# Fitting a minibinder to a DinB-like protein

How can a small protein grip a surface that is largely polar? Charged and hydrogen-bonding groups are already well served by water, so a binder must offer them partners of the right kind at the right distance. This site, on a DinB-like domain-containing protein from Paenibacillaceae, poses that problem with a cluster of histidines, charges of both signs and a few small nonpolar patches.

Target sequence: MFERPTADDCPPAPWKYVQLVPEGDLLEIYERQREETKALLSGLTDEQADFRYAEGKWSIRQVVGHFTDNERVWMYRLLRIARNDPQELPGYDEQIFAQYAPHERMPLDAVIAEYDAVRAASLTLLRHLPAEAWHRAGSFAGGRLTALAAACVSIGHEIHHMNIIKERYLK

Starting minibinder, 78 residues: MSPYEELRNLVLALKYSEDKSDKEEYIEELLAFMKEHNVEGYEEIADFVNRKGGIYTKEAFEELVEMGEEALKDYGKR

The predicted pose of the binder on its target:
């Protein structure tokens, strides 16, 4: 069981994602979510992967690409915080990323493979962080962000989108 | 958490939200809070949101955030 971030360890905007992380060992949560996400996505047809539940919403393919990109961004933030970089960390625009992303043109198994590779890299980084690095803090989104909070935001964001896929796309 | 701190957190959450669905959620929460606590500026922000219909250019969203920041500044003077 890991010690959870407090509200003082995370800016307001991403805080709701921390709250979605279940109790338990964080790395085990990352691995379990990895396997659950892969299993669900591997069972989809191309029609399901291209499905949009409403006008203006992303396809499942785009949603997966989005939370894969999001993990890259949050691991970048975590890396800089863990290395004691004091610089204010930049945000990103999910709509611009989705507009220029190749995910709609990729086979679904390639989208899944990218997701899996990104998770593997994240796990290697997290597994070897020194104990003291987890509590280092940086500057993001108008507040304080610890490396631990960044890791929680990343996995919580994926959990959020996987819940949307189950509830809205595959109900 | 004080009402001022709650309002500040909502404005910051809106300002720095990265996901479109988060922006929509934080706009709803901001308006609900402002209405419940009689925050000056509620009517102007509600009207702005209604006119945009949930569709914001970058500039329009920045204007909305500025309106929220002004409301927060005025609320802090109470």
């Amino acid at each position: 069981m890991f010690e959870r971030p407090t509200a003082d360890d995370c800016p307001p905007a991403p805080w709701k994602y921390v709250q979605l992380v279940p109790e338990g060992d964080l790395l085990e949560i990352y691995e379990r979510q990895r396997e659950e996400t892969k299993a669900l996505l591997s069972g989809l047809t191309d029609e399901q992967a291209d499905f949009r539940y409403a006008e203006g919403k992303w396809s499942i393919r785009q949603v997966v690409g989005h939370f894969t990109d999001n993990e890259r961004v949050w691991m970048y933030r975590l890396l800089r915080i863990a290395r004691n970089d004091p610089q204010e960390l930049p945000g990103y625009d999910e709509q611009i990323f989705a507009q220029y992303a190749p995910h709609e043109r990729m086979p679904l198994d390639a989208v899944i493979a990218e997701y899996d590779a990104v998770r593997a890299a994240s796990l290697t980084l997290l597994r070897h962080l020194p104990a003291e690095a987890w509590h280092r803090a940086g500057s993001f989104a108008g507040g304080r962000l610890t490396a631990l909070a960044a890791a929680c935001v990343s996995i919580g964001h994926e959990i959020h989108h996987m819940n949307i896929i189950k509830e809205r796309y595959l109900k | 958490m004080s009402p001022y701190e709650e309002l500040r957190n909502l404005v910051l959450a809106l300002k720095y939200s990265e996901d479109k669905s988060d922006k929509e959620e934080y706009i709803e929460e901001l308006l609900a809070f402002m209405k419940e606590h009689n925050v000056e500026g509620y009517e102007e922000i509600a009207d702005f949101v209604n006119r945009k219909g949930g569709i914001y250019t970058k500039e329009a969203f920045e204007e909305l955030v500025e309106m929220g920041e002004e409301a927060l500044k005025d609320y802090g003077k109470r």

Every structure here, and every conclusion about binding, comes from computation rather than measurement.

The binder presents two helices and the loop between them. Helix 1 rests against the target's Pro12, Ala141 and Gly142. The loop faces the target's Arg77, Tyr92 and histidines, and helix 2 meets its Ala13, Lys16 and Tyr17. Each mutant carries one replacement and is compared with the template, the best design so far.

## Glutamate 25 to arginine

What happens when glutamate 25, in the binder's helix 2, becomes arginine?

Prediction: Affinity is much lower, and no reliable pose emerges. Glu25 forms a salt bridge with the target's Lys16. Arginine presumably trades that attraction for repulsion between two positive charges.

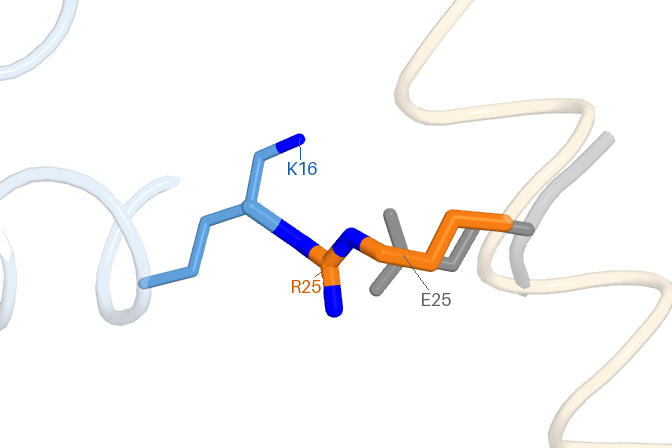
Glutamate 25 to arginine near the target's Lys16, with the old side chain gray, the new one orange and the target blue. In every panel, a dashed line is a polar contact in that particular model; the discussion ignores those that don't recur across predictions.

## Aspartate 22 to glutamate

How does the same helix respond to changing aspartate 22 to glutamate?

Prediction: The mutant has lower affinity. Asp22 packs against the target's Lys16 and Tyr17, making a salt bridge to the first and a hydrogen bond to the second. Glutamate keeps only the Tyr17 contacts. The charge is unchanged, so the extra methylene probably carries it out of register with the lysine.

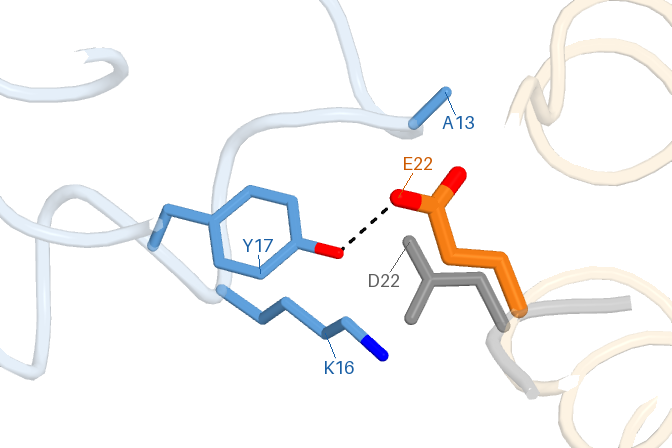
Aspartate 22 to glutamate, with the target's Ala13, Lys16 and Tyr17.

## Leucine 12 to proline

What follows from changing leucine 12, in helix 1, to proline?

Prediction: Affinity falls steeply, with no dependable bound structure. The binder's Leu12 packs against the target's Pro12. Proline gives up leucine's nonpolar reach and lacks the backbone NH that a helix uses for hydrogen bonding, so both the contact and the helix may suffer.

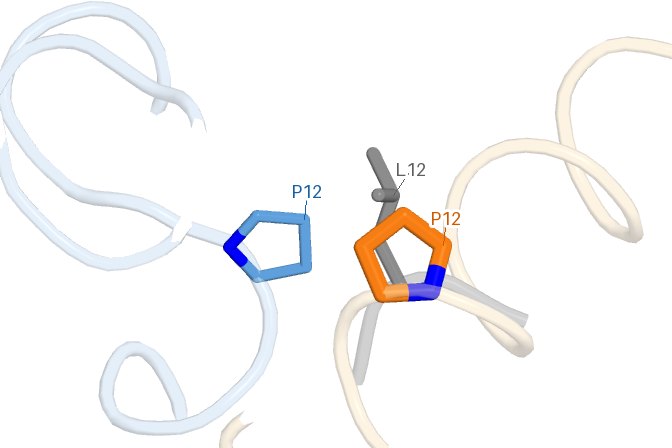
The binder's leucine 12 to proline, beside the target's Pro12.

## Serine 17 to alanine

Does changing serine 17 to alanine, in the binder's loop, make a difference?

Prediction: Affinity is higher, and this mutant becomes the template. Both side chains merely graze the target's Ala13, while the binder's Lys20 gains packing against the target's Gln95. Alanine may settle the loop favorably, though the local contacts offer no clear explanation.

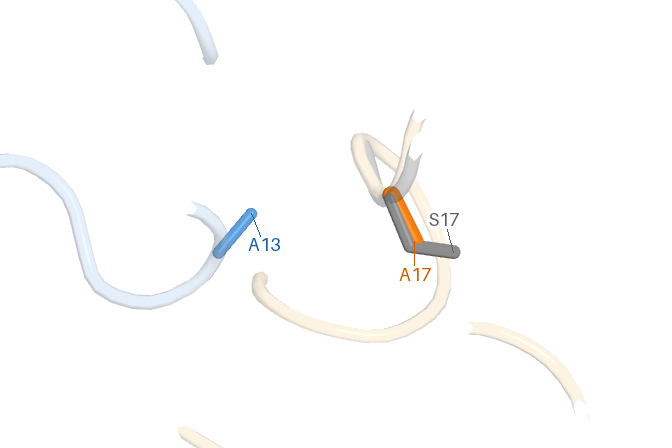
Serine 17 to alanine, next to the target's Ala13.

## Alanine 60 to aspartate

What about alanine 60 to aspartate, over in helix 4?

Prediction: Higher affinity results, so Asp60 joins Ala17 in the template. Neither residue at position 60 has a lasting contact with the target. The interface does not explain the gain, and any effect through the binder's fold or overall charge is conjecture.

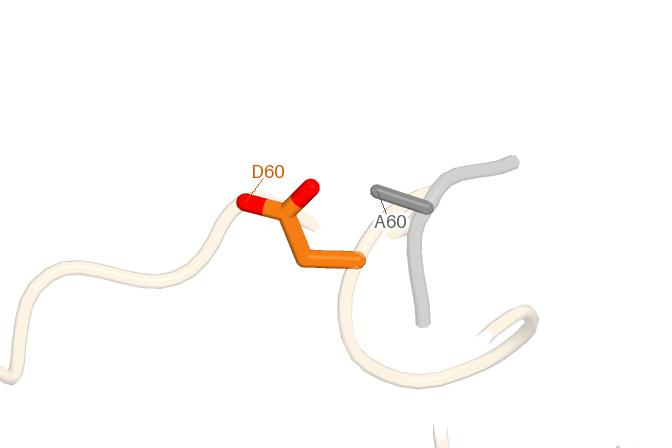
Alanine 60 to aspartate, with no target residue near enough to draw.

## Glutamate 18 to aspartate

What does shortening the loop's glutamate 18 to aspartate do?

Prediction: It gives far lower affinity and no trustworthy pose. Glu18 forms a salt bridge with the target's Arg77, hydrogen-bonds to the backbone of its Tyr92 and packs against that tyrosine. Aspartate offers the same carboxylate one carbon closer to the main chain, probably too short to serve both partners.

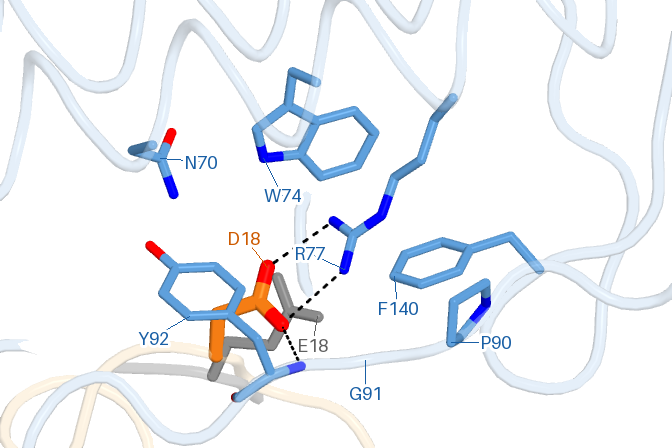
Glutamate 18 to aspartate, amid target residues including Trp74, Arg77 and Tyr92.

## Tyrosine 16 to leucine

How does helix 1 fare with tyrosine 16 changed to leucine?

Prediction: Affinity is much lower, and the binder cannot be placed with confidence. Its Tyr16 lies against the target's Ala141 and Gly142. Such small residues leave the backbone exposed, a surface that a flat ring plausibly covers better than a shorter, branched chain.

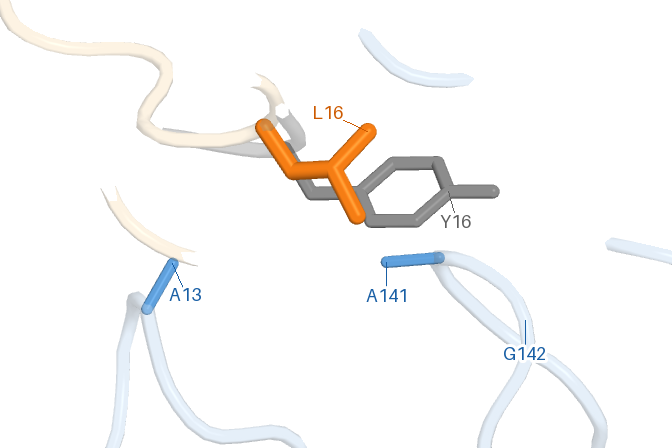
Tyrosine 16 to leucine, with the target's Ala13, Ala141 and Gly142.

## Glutamate 18 to isoleucine

Back in the loop, what comes of glutamate 18 to isoleucine?

Prediction: A large drop in affinity, again without a credible pose. Isoleucine could in principle pack against the target's Tyr92, but it can neither pair with Arg77 nor accept a backbone hydrogen bond. Nonpolar contact seems a poor substitute for those interactions.

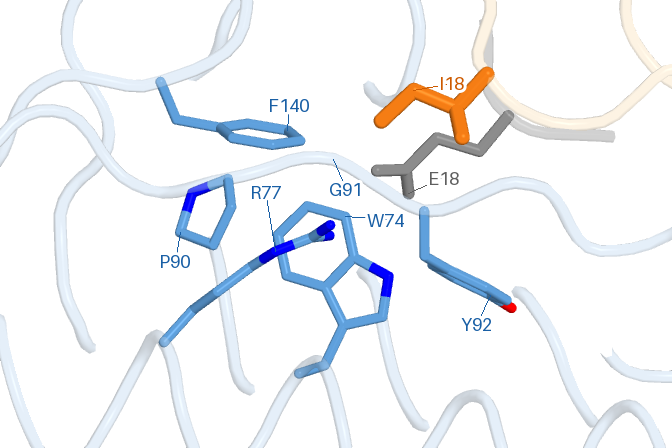
Glutamate 18 to isoleucine, near the target's Trp74, Arg77, Tyr92 and Phe140.

## Lysine 58 to arginine

What is the effect of lysine 58 to arginine in helix 4?

Prediction: Affinity is essentially unchanged, and the template keeps lysine. Lys58 makes a salt bridge with the target's Asp93, whereas arginine only brushes Asp93 and Ile96. This bridge apparently adds little, at least while a positive charge remains nearby.

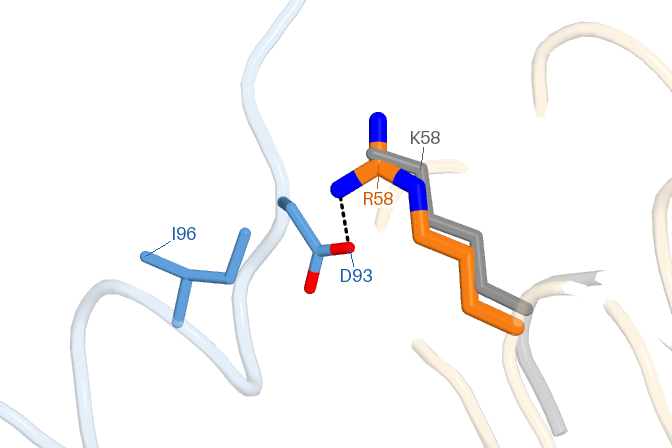
Lysine 58 to arginine, alongside the target's Asp93 and Ile96.

## Glutamate 18 to lysine

Where does changing glutamate 18 to lysine leave the binder?

Prediction: With much lower affinity and a shifted pose. Lys18 leaves the target's Arg77 and Tyr92, forming a salt bridge with Glu88 and packing against Glu88, Phe140 and Ala141. The binder's Asp19 takes over the vacated partners but loses the target's His66 and Glu94, and the binder's Asn9 comes off the target's Pro12. The rearrangement suggests that the Arg77 site calls for an acid.

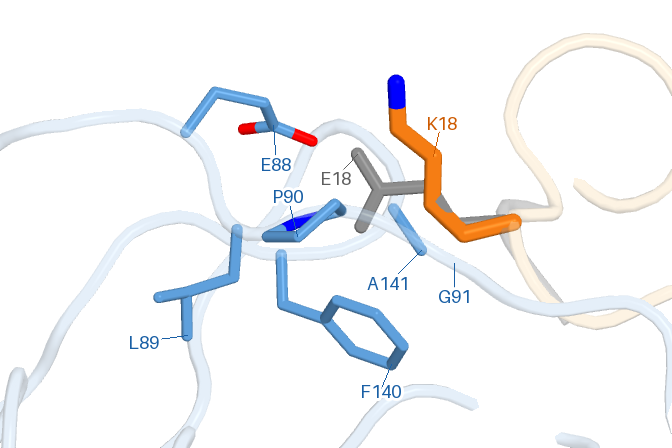
Glutamate 18 to lysine, with the old binder laid onto the new pose near the target's Glu88, Phe140 and Ala141.

## Tyrosine 26 to asparagine

How does tyrosine 26 to asparagine play out in helix 2?

Prediction: Affinity is lower. Tyr26 hydrogen-bonds to the backbone of the target's Ala13, while asparagine makes no persistent target contact. Its amide can form hydrogen bonds, but probably cannot reach this partner.

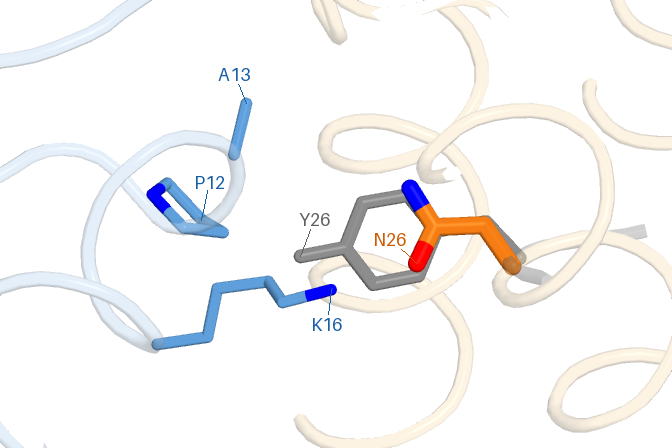
Tyrosine 26 to asparagine, facing the target's Pro12, Ala13 and Lys16.

## Glutamate 18 to leucine

And if the loop's glutamate 18 becomes leucine?

Prediction: Affinity is far lower, and the pose is unresolved. Leucine is close to glutamate in size and, unlike isoleucine, does not branch next to the backbone. Their shared result points to the missing carboxylate, which engages the target's Arg77 and Tyr92, more than to shape.

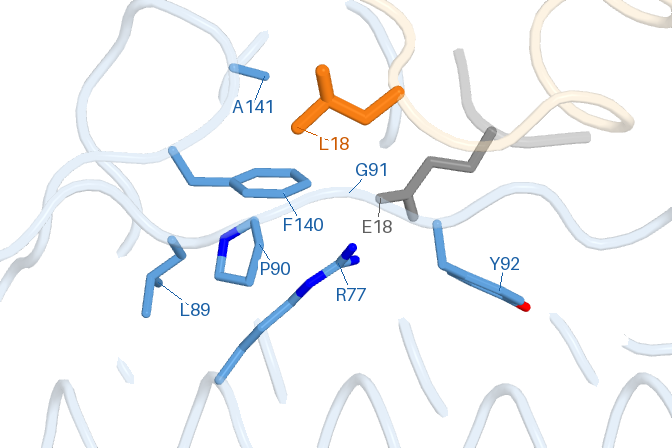
Glutamate 18 to leucine, among target residues including Arg77, Tyr92 and Phe140.

## Alanine 17 to glycine

What happens when the loop's alanine 17 goes to glycine?

Prediction: The mutant's affinity is much lower. Glycine skims the target's Ala13 just as alanine does, so contacts do not account for the loss. Unlike serine and alanine, glycine has no beta carbon, and its backbone freedom may loosen the loop that positions the binder's Glu18 and Asp19.

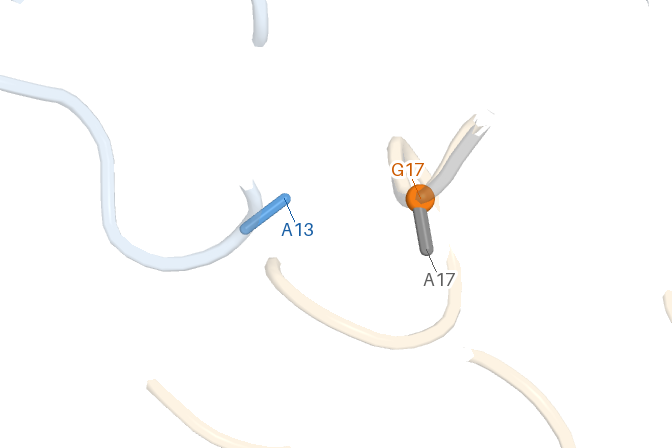
Alanine 17 to glycine, beside the target's Ala13.

## Aspartate 22 to tryptophan

What does aspartate 22 to tryptophan bring to helix 2?

Prediction: Sharply lower affinity. Tryptophan keeps the packing against the target's Lys16 and Tyr17 and the hydrogen bond to Tyr17, and it adds packing against His160. The binder's Tyr26 and Glu29 also pick up contacts with Lys16. However, position 22 loses its salt bridge, the binder's Asp19 loses its bonds to the target's His66 and His157, and Lys20 leaves the target's Gln95. The bulky ring seems to gain surface at the expense of the loop's placement.

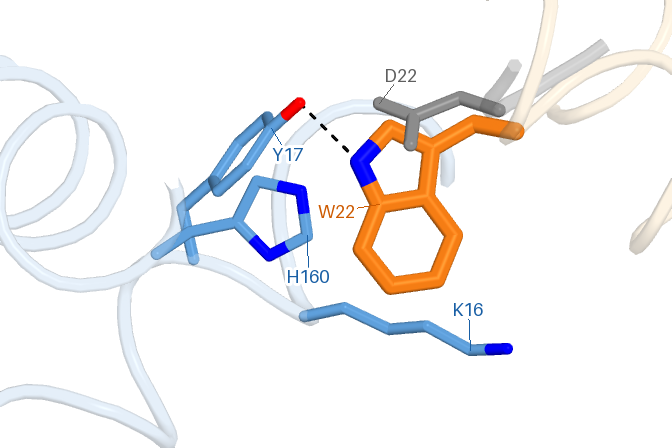
Aspartate 22 to tryptophan, with the target's Lys16, Tyr17 and His160.

## Aspartate 19 to glutamate

What does lengthening the loop's aspartate 19 to glutamate do?

Prediction: Affinity is higher, and Glu19 enters the template. Asp19 hydrogen-bonds to the target's His66, His157 and His161 and packs against Glu94, despite their like charges. Glutamate keeps all of this and adds a hydrogen bond to the target's Tyr17, although the binder's Lys20 loses its packing against Gln95. The longer reach likely seats the carboxylate better among these partners.

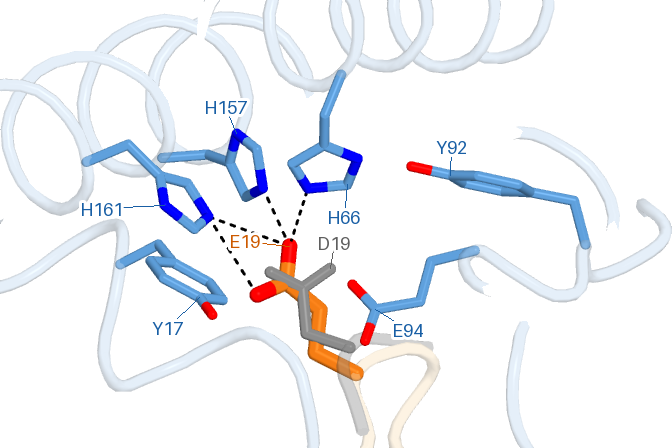
Aspartate 19 to glutamate, with the target's Tyr17, His66, Tyr92, Glu94, His157 and His161.

## Glutamate 18 to tyrosine

With Glu19 next door, how does glutamate 18 to tyrosine turn out?

Prediction: Affinity is much lower, and the binder shifts. Tyr18 finds no stable contact to replace those with the target's Arg77 and Tyr92. The binder's Glu19 moves away from the target's His66 and Glu94 to pack against Tyr92 and Asp93, and the Ala13 residues of the two chains meet. Glu18 thus appears to hold its neighbor in place as well.

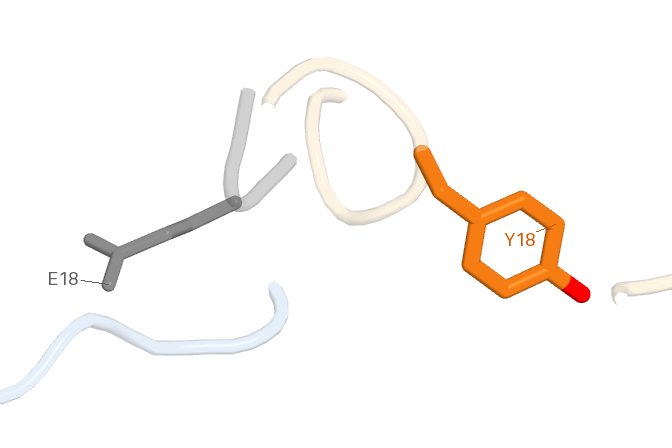
Glutamate 18 to tyrosine, with the old binder laid onto the new pose and no target residue close enough to show.

## Glutamate 19 to asparagine

What results from changing the loop's glutamate 19 to asparagine?

Prediction: Affinity ends up far lower. Asparagine still packs against the target's Glu94 but loses the hydrogen bonds to Tyr17 and all three histidines. The backbone of the binder's Lys20 also loses its bond to Glu94. Since the similarly sized aspartate does reach the histidines, the carboxylate seems to be what counts, even beside another acid.

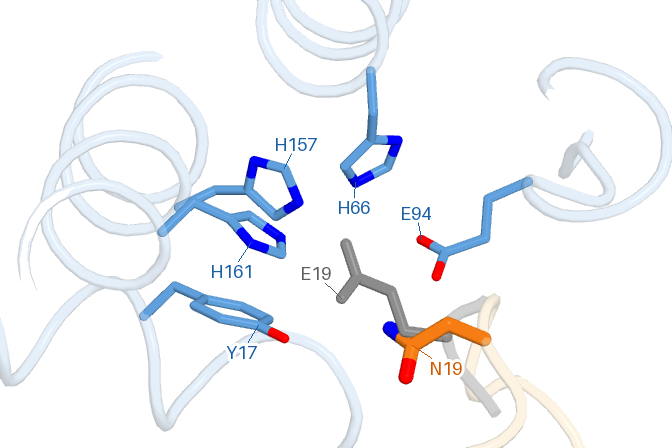
Glutamate 19 to asparagine, with the target's Tyr17, His66, Glu94, His157 and His161.

## Tyrosine 16 to isoleucine

How does tyrosine 16 to isoleucine affect the binder at helix 1?

Prediction: Much lower affinity. Isoleucine keeps the target's Ala141 but exchanges Gly142 for Ala13, which the binder's own Ala13 now touches too. In helix 2, Asp22 stops packing against the target's Tyr17, and Tyr26 loses its backbone hydrogen bond. As with leucine, a branched chain seems unable to span the surface that the ring covers.

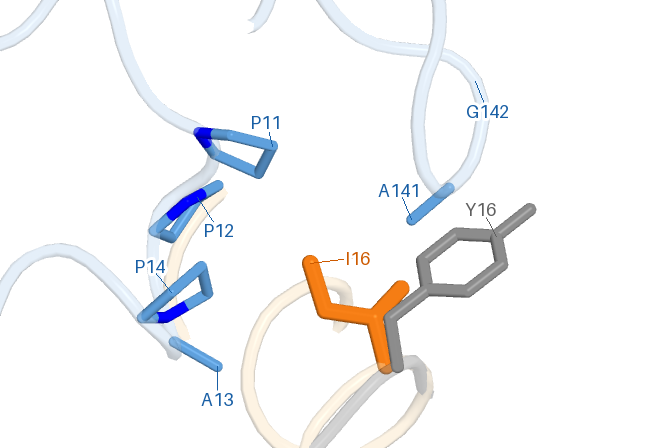
Tyrosine 16 to isoleucine, with the target's Pro11 to Pro14, Ala141 and Gly142.

## What the target asks of a binder

The best design combines serine 17 to alanine, alanine 60 to aspartate and aspartate 19 to glutamate. Its predicted affinity is much higher than that of the starting design, and its interface is modelled with confidence.

Final sequence: MSPYEELRNLVLALKYAEEKSDKEEYIEELLAFMKEHNVEGYEEIADFVNRKGGIYTKEDFEELVEMGEEALKDYGKR

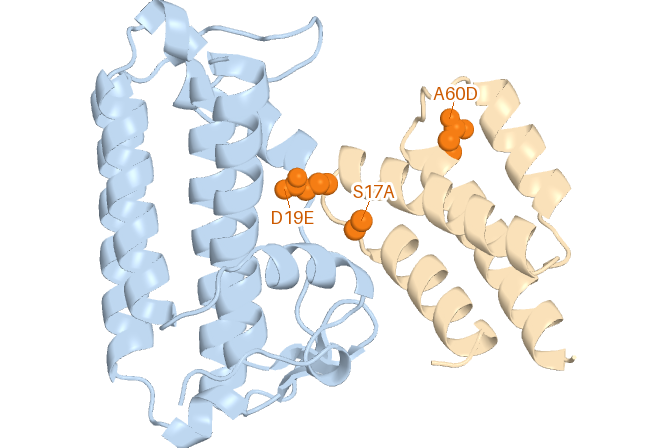
The final complex, with the target pale blue, the binder pale orange and the side chains that differ from the start as orange spheres.

Above all, the predictions favor precisely placed acids on the binder. Position 18 needs glutamate for the target's Arg77 and Tyr92 backbone, with shorter, nonpolar, aromatic and positive alternatives all doing poorly. Position 19 needs a carboxylate for the histidines, preferably glutamate, which also reaches the target's Tyr17. Aspartate at 22 and glutamate at 25 pair with the target's Lys16. The preferred length depends on the position: glutamate is favored at 18 and 19, aspartate at 22.

Around these charges, the models favor the binder's Tyr16 over the target's Ala141 and Gly142, its Leu12 against the target's Pro12, and its Tyr26 reaching the backbone of the target's Ala13. Alanine at 17 and aspartate at 60 help for reasons the contacts leave open, while 58 accepts lysine or arginine. The predictions argue against proline at 12, branched aliphatic chains at 16, glycine at 17, a neutral amide at 19, bulk at 22, a positive charge at 25 and a short side chain at 26.